User: What is the target, and where does the antibody sit on it?

Target sequence: MADIERVYRQIAQIAEKEGAQRVILFGSRARGTNLPKSDIDIAVEGCPHPEAFEDAVQNDLWSLLMVDVVNLDETVSPALRAEIERDGRVLYEKAR

Starting antibody Fv: VH: QVQLQQSGPELEKPGASVKISCKASGYTFTDYYMNWVKQSHGKSLEWIGLIDPDNGRKSYNQKFRGKATLTVDKSSSTAYMDLLSLTSEDSAVYFCARASYDDQKHFYWGSGTPVTVSS VL: DIELTQSPAIMSASPGEKVTMTCSASSSLFYLHWYQQKSGTSPKRWIYDTSKLISGVPGRFSGSGSGNSYSLTISSVEAEDDATYYCQQNNFRPLTFGSGTKVEIK

Structure prediction before any mutation:
Amino acid sequence: MADIERVYRQIAQIAEKEGAQRVILFGSRARGTNLPKSDIDIAVEGCPHPEAFEDAVQNDLWSLLMVDVVNLDETVSPALRAEIERDGRVLYEKAR
Amino acid sequence: QVQLQQSGPELEKPGASVKISCKASGYTFTDYYMNWVKQSHGKSLEWIGLIDPDNGRKSYNQKFRGKATLTVDKSSSTAYMDLLSLTSEDSAVYFCARASYDDQKHFYWGSGTPVTVSS
Amino acid sequence: DIELTQSPAIMSASPGEKVTMTCSASSSLFYLHWYQQKSGTSPKRWIYDTSKLISGVPGRFSGSGSGNSYSLTISSVEAEDDATYYCQQNNFRPLTFGSGTKVEIK
């Protein structure tokens, strides 16, 4: 398992713990055009406490990469929403 | 071959500071995180923190915030750890350790630096 | 912090005996690593990703487990296995280690 895939699994565990409905990877990593040190861009949906989720992914992962979190429950530009829909890879989706 | 050569043993008095070095060779220094680990006599291993030598980003175990400071010198491929305000509880062997870039298979340890704080 | 509890702290075995040690995690993990440390030396990664042996580790070693419970087994101990074995997790920061199981070969 590649090191970045372990980080994605850790993000999914945080999402489950924080009660999020869905977490989507987007940006260069989702497209496969990233550099090794590129940021991790994720979108979160249905998270009861999005600040707690963001704090956890910034501080608890086994990685020093920057994590940029977009909260889909807030206003998100149409262009950004289209990018997430076009390129997105689901990292976590709550069962049922 | 990967080598992590650490500075020699330190003997210090309470209240002093010490700087431990870890010189890396046999790989591209900036491609891998450098970890620091404390091993007290009769106790298990404690993770102190890690640093990305490429950009200086770092993370500390909360237990060691204010005690340890991690830095790097890219030009000499050397990682450093400063220990501040030494007490007898800081007496231990300190290791640097490099994690594998591409998997969890390889984790290379330095030779260890004993630090003794006389009371 | 994820606490790793190893058992037993110390065990004795004669050459040829089977030994098993355990590591319990305070939170569920996806994978766990094991280190071997001989007196006066640096630790060496011995088993990674729960059950995978580092190259050069004898086949008598095995690892197993999931979630909160993991084990290391030596099917038939040899004198060179005299060491302390530590479990370790890096699923989340801070990285944590178990307190170790010291194996003494008679």

Expert: The target is a nucleotidyltransferase from Actinomycetota, possibly one domain of it. The site combines a helix bearing Asp3, Arg6, Gln10 and Gln13, the loop from Asp60 to Met66, and Lys37. HC and LC mark the antibody's heavy and light chains, each numbered sequentially. All structures and binding effects here are computed estimates, untested by experiment.

User: HC Asp103 grazes target Asp3. If aspartate 103 to glutamate is the only replacement, does binding stay the same?

Expert: No, predicted binding falls sharply. The variant has no reliable pose, and so faint an original contact does not explain why.

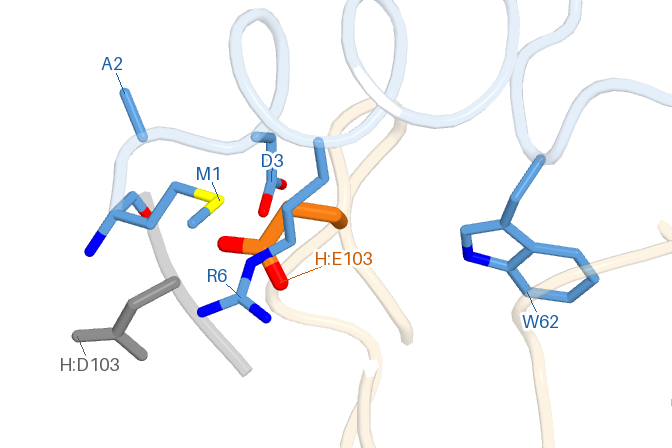
HC aspartate 103 (gray) to glutamate (orange), overlaid on the parent pose, with target Met1, Ala2, Asp3, Arg6 and Trp62 in blue. Only one of the repeated predictions is pictured each time, with dashes for its possible hydrogen bonds; a bond that most other predictions lack is treated as absent in the text.

User: HC Ser100 also brushes target Asp3. Is serine 100 to aspartate tolerated without loss of affinity?

Expert: No, modeled affinity drops. Asp100 makes no stable contact, although LC Arg93 gains a hydrogen bond to the target's Ser63 backbone. Repulsion from Asp3 may contribute.

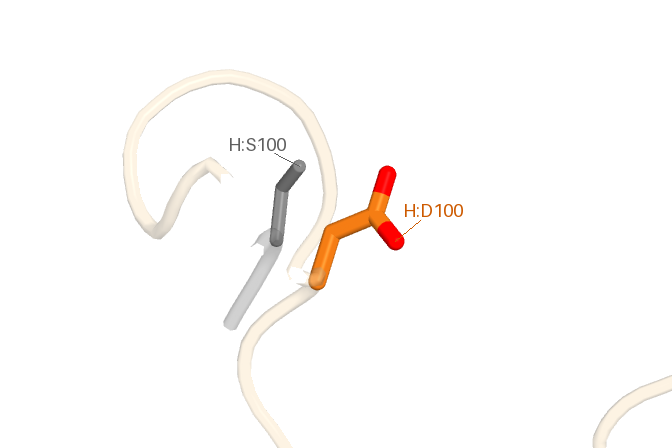
HC serine 100 to aspartate, with no target residue near enough to show.

User: HC Tyr33 lies against target Leu64 and hydrogen-bonds to its backbone. Which way does tyrosine 33 to arginine move binding?

Expert: Steeply downward in the prediction, with no dependable pose. A flexible, charged side chain probably cannot reproduce the ring's fit against leucine.

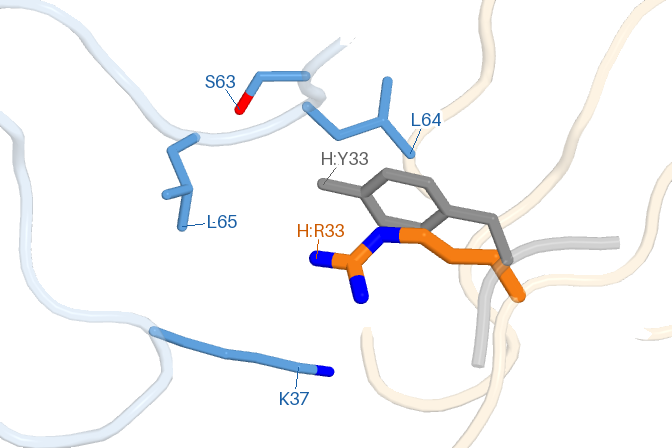
HC tyrosine 33 to arginine, with target Lys37, Ser63, Leu64 and Leu65.

User: HC Asp102 skims target Met1, Ala2 and Asp3. What affinity change is expected for aspartate 102 to valine?

Expert: None to speak of, so the parent sequence stays. The Val102 backbone hydrogen-bonds to Asp3, and HC Tyr101 to the target's Pro36 backbone, apparently without net benefit.

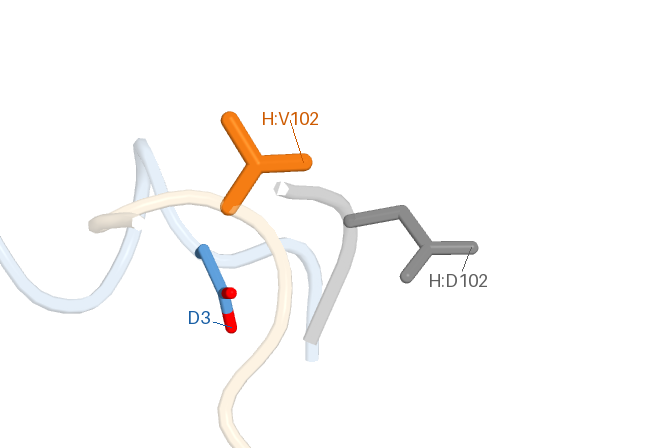
HC aspartate 102 to valine near target Asp3, with the parent overlaid on the new pose.

User: If tyrosine 33 to valine alone changes the HC residue holding target Leu64, is binding unchanged?

Expert: No, computed binding is far weaker, and no convincing pose emerges. Valine is hydrophobic but probably too short, and it lacks the hydrogen-bonding hydroxyl.

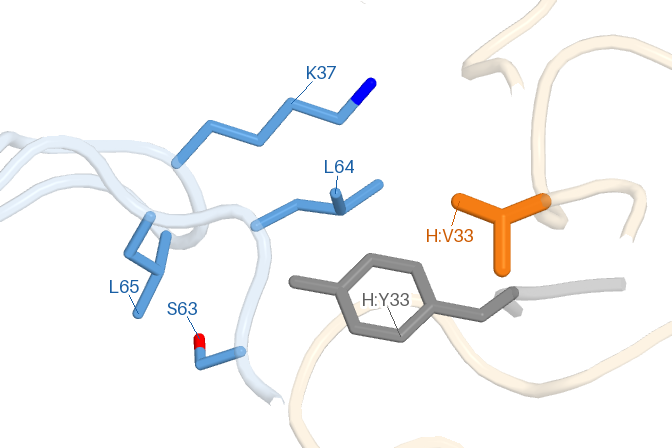
HC tyrosine 33 to valine, with target Lys37, Ser63, Leu64 and Leu65.

User: HC Tyr101 hardly reaches target Asp3. Does affinity withstand tyrosine 101 to asparagine?

Expert: Yes, predicted affinity even improves, and this variant becomes the parent sequence. Asn101 settles against Asp3, suggesting that a small polar side chain fits here better than a ring.

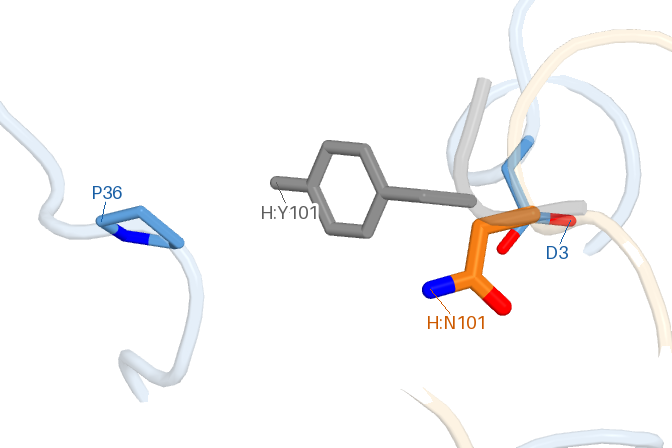
HC tyrosine 101 to asparagine, with target Asp3 and Pro36.

User: LC Arg93 hydrogen-bonds to the target backbone from Gln58 through Leu61 and rests against Asn59, Asp60 and Trp62. In which direction does arginine 93 to lysine shift binding?

Expert: Upward in the model, so lysine is carried forward. It keeps the backbone-to-backbone bond with target Asp60, lies along Asp60, Leu61 and Trp62, and trades the other hydrogen bonds for one to the Ser63 backbone. The slimmer cation may follow this loop more comfortably.

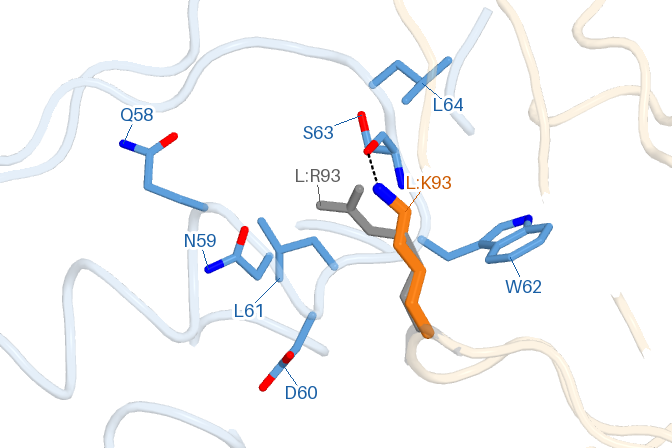
LC arginine 93 to lysine, with target Gln58 through Leu64.

User: HC Asn101 now touches target Ala2 and Asp3, hydrogen-bonding with the Asp3 backbone and Trp62. What is expected of asparagine 101 to phenylalanine?

Expert: A large decrease in predicted affinity. Phe101 only grazes target Met1. Like tyrosine, it may be too bulky, and its side chain cannot hydrogen-bond.

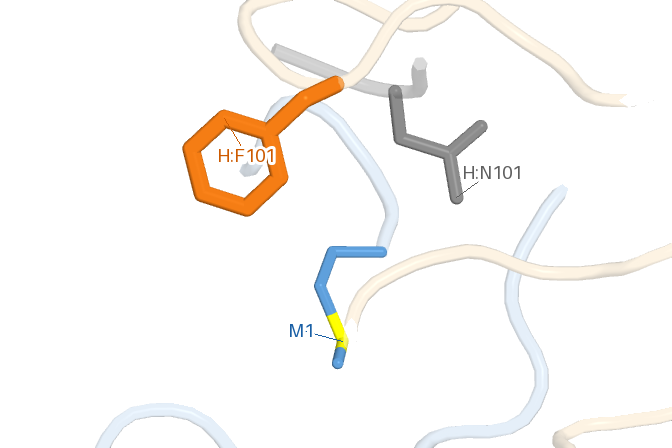
HC asparagine 101 to phenylalanine near target Met1, with the parent overlaid on the new pose.

User: LC Phe92 nestles against target Gln10, Gln13, Ile14 and Asp60. Would phenylalanine 92 to proline alone leave binding the same?

Expert: No, modeled binding drops greatly, with no trustworthy pose. Proline removes a ring bridging the target's helix and loop, and may distort the antibody backbone.

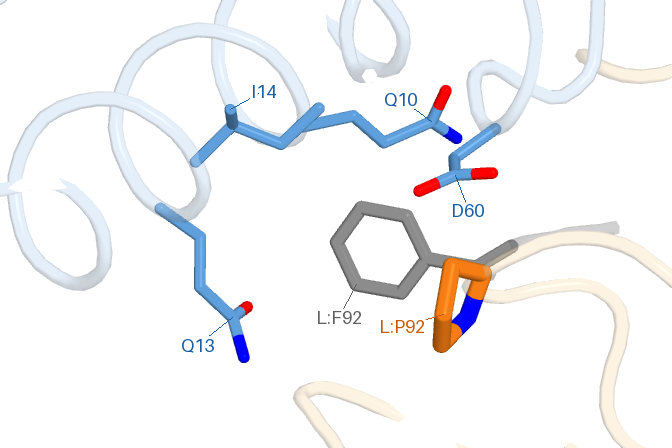
LC phenylalanine 92 to proline, overlaid on the parent pose, with target Gln10, Gln13, Ile14 and Asp60.

User: HC Ser59 lightly contacts target Leu64. Is serine 59 to proline tolerated?

Expert: No, much predicted affinity is lost. Pro59 and HC Asp52 now press against Leu64, but HC Tyr33 loses its hydrogen bond there, and HC Asp54 leaves target Lys37. LC Lys93 trades packing against target Leu61 for a bond to its backbone. Proline plausibly displaces its neighbors.

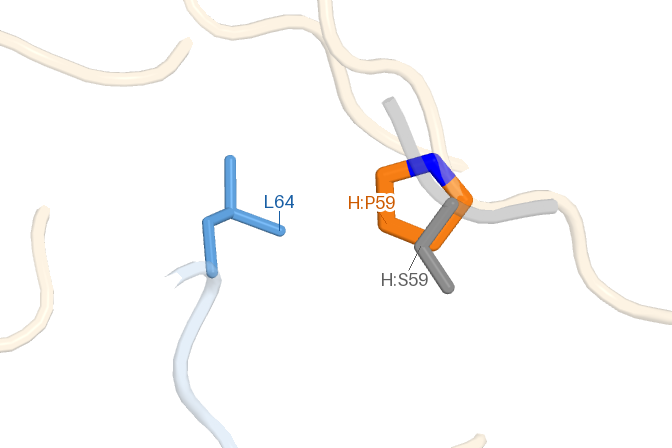
HC serine 59 to proline, with target Leu64.

User: Returning to the LC ring between the target's helix and loop, which way does phenylalanine 92 to threonine take binding?

Expert: Downward, by the prediction. Thr92 hydrogen-bonds to the target's Asp60 backbone, and LC Asn90 and Lys93 gain bonds to target Gln10 and Leu61. These apparently cannot make up for the ring's broad packing.

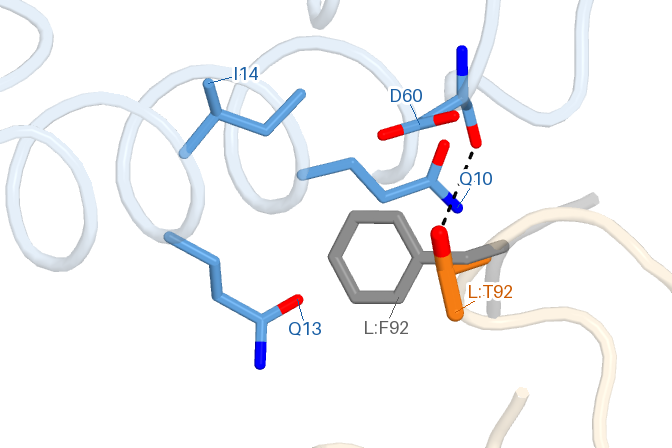
LC phenylalanine 92 to threonine, with target Gln10, Gln13, Ile14 and Asp60.

User: The LC Ser28 backbone hydrogen-bonds to target Gln13. How is affinity expected to change with serine 28 to threonine?

Expert: Hardly at all, and the parent sequence keeps serine. The bond persists, presumably because it needs no particular side chain, though HC Arg57 loses its packing against target Leu64.

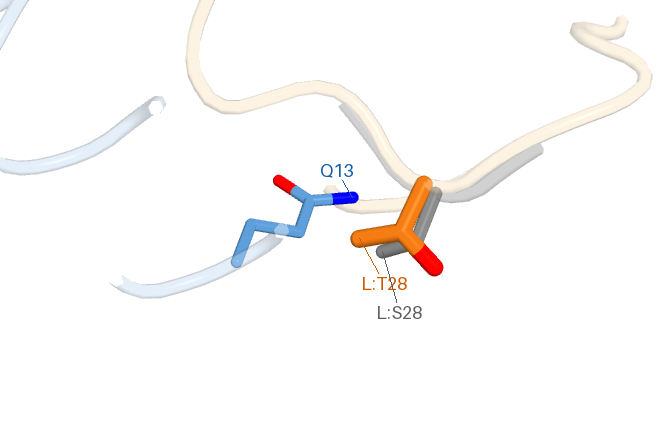
LC serine 28 to threonine, with target Gln13.

User: LC Tyr31 leans on target Arg6. With tyrosine 31 to isoleucine as the sole difference, does binding hold steady?

Expert: No, computed binding falls substantially. Ile31 has no lasting contact, the LC Asp49 salt bridge to Arg6 disappears, and LC Lys93 loses contacts with target Leu61 and Ser63. The aromatic face probably helps position the arginine.

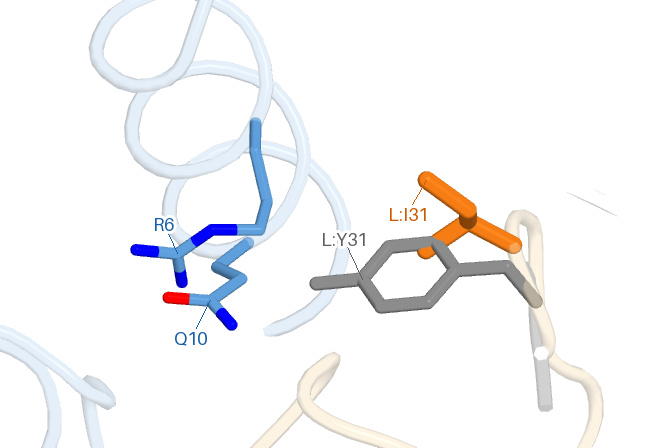
LC tyrosine 31 to isoleucine, with target Arg6 and Gln10.

User: HC Leu50 sits against target Trp62 and Leu64. Does leucine 50 to tyrosine preserve affinity?

Expert: No, the predicted loss is large, and the pose is uncertain. Tyrosine likely overfills a snug hydrophobic space.

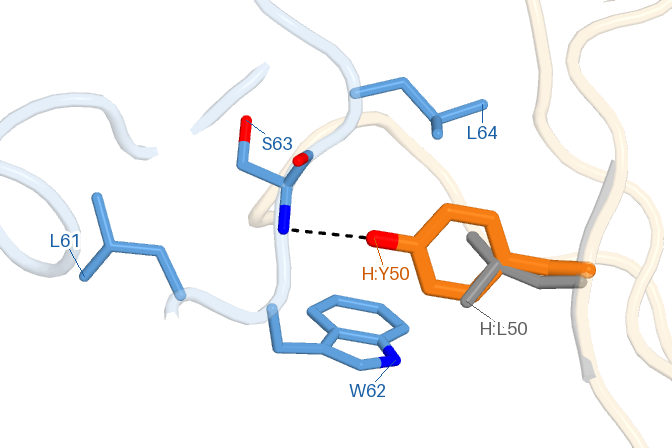
HC leucine 50 to tyrosine, with target Leu61 through Leu64.

User: HC Tyr33 now touches target Ser63 as well as Leu64. Where does tyrosine 33 to valine send binding in this parent sequence?

Expert: Far downward again in the model, without a credible pose. The replacements adopted since then do not seem to compensate for losing the ring and hydroxyl.

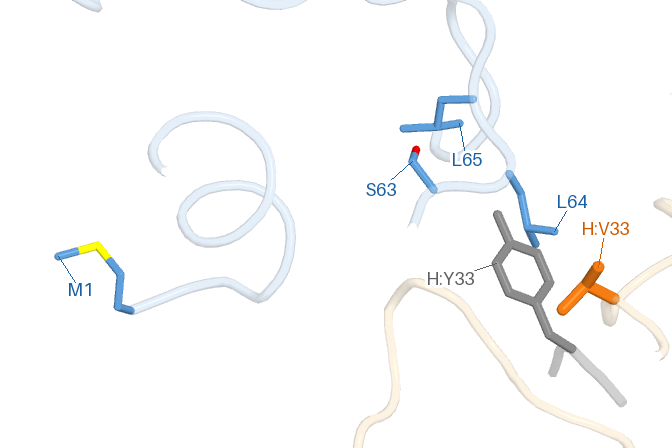
HC tyrosine 33 to valine, with target Met1, Ser63, Leu64 and Leu65.

User: HC Ala99 has no consistent target contact. What affinity change is expected for alanine 99 to glutamate?

Expert: A predicted increase, making this variant the parent sequence. Glu99 contacts target Trp62, and HC Gln104 gains a hydrogen bond to target Asp3. The longer side chain probably spans a gap that alanine leaves open.

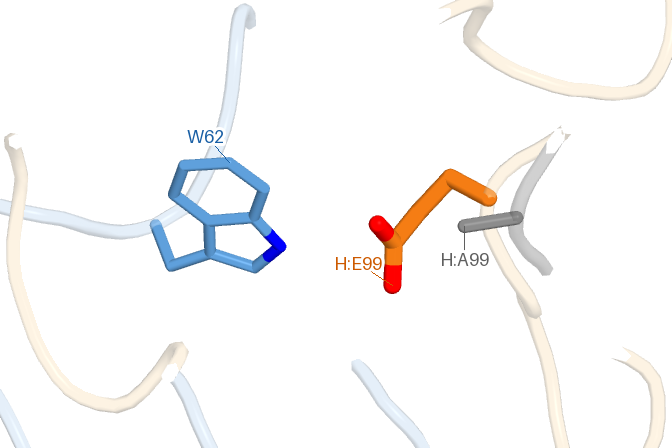
HC alanine 99 to glutamate, with target Trp62.

User: LC Asp49 forms a salt bridge with target Arg6. Does binding remain the same with just aspartate 49 to tyrosine?

Expert: No, modeled binding weakens greatly. Tyr49 merely brushes target Arg6 and Arg9, so the lost charge pairing is the likely cause.

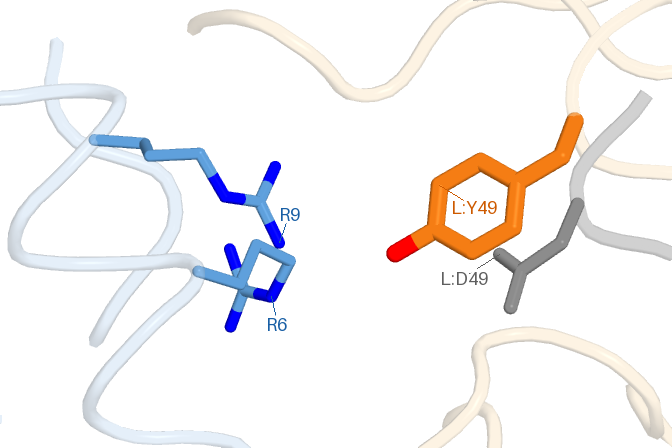
LC aspartate 49 to tyrosine, with target Arg6 and Arg9.

User: Which design comes out best?

Expert: The one combining HC tyrosine 101 to asparagine, LC arginine 93 to lysine and HC alanine 99 to glutamate. It is predicted to bind far better than the start, with a confidently modeled interface.

Its sequence: VH: QVQLQQSGPELEKPGASVKISCKASGYTFTDYYMNWVKQSHGKSLEWIGLIDPDNGRKSYNQKFRGKATLTVDKSSSTAYMDLLSLTSEDSAVYFCARESNDDQKHFYWGSGTPVTVSS VL: DIELTQSPAIMSASPGEKVTMTCSASSSLFYLHWYQQKSGTSPKRWIYDTSKLISGVPGRFSGSGSGNSYSLTISSVEAEDDATYYCQQNNFKPLTFGSGTKVEIK

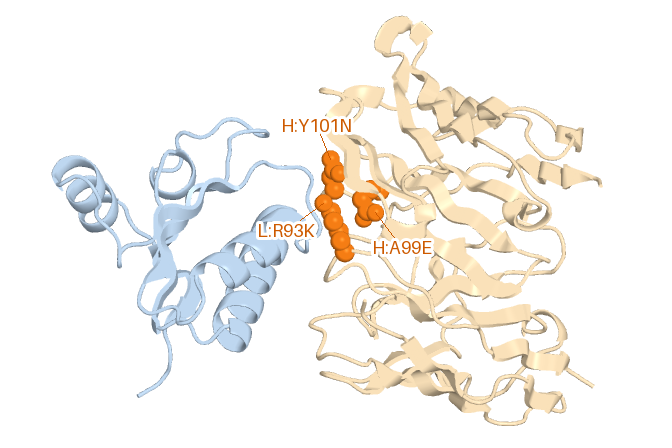
The whole final complex, with the target pale blue, the antibody pale orange and the replaced side chains as orange spheres.

User: What does this target want from a binder?

Expert: The predictions favor close packing around target Trp62 and Leu64. HC Trp47, Leu50 and the long Glu99 join LC Asn90 and Leu95 around the tryptophan. HC Tyr33 offers Leu64 a ring and a hydrogen bond, while HC Arg57 and LC Lys93 also bond to that loop's backbone.

Along the helix, they favor an aromatic residue at LC 31 and an acid at LC 49 for target Arg6, plus a ring at LC 92 to bridge helix and loop. Small, polar asparagine does best at HC 101, although its contacts do not persist in the final model.

They disfavor removing those rings or the salt bridge, adding bulk at HC 50, and placing proline at HC 59 or LC 92. Acidic replacements depend on position: glutamate is favored at HC 99, where it reaches target Trp62, but aspartate at HC 100 and glutamate at HC 103 both lower predicted affinity.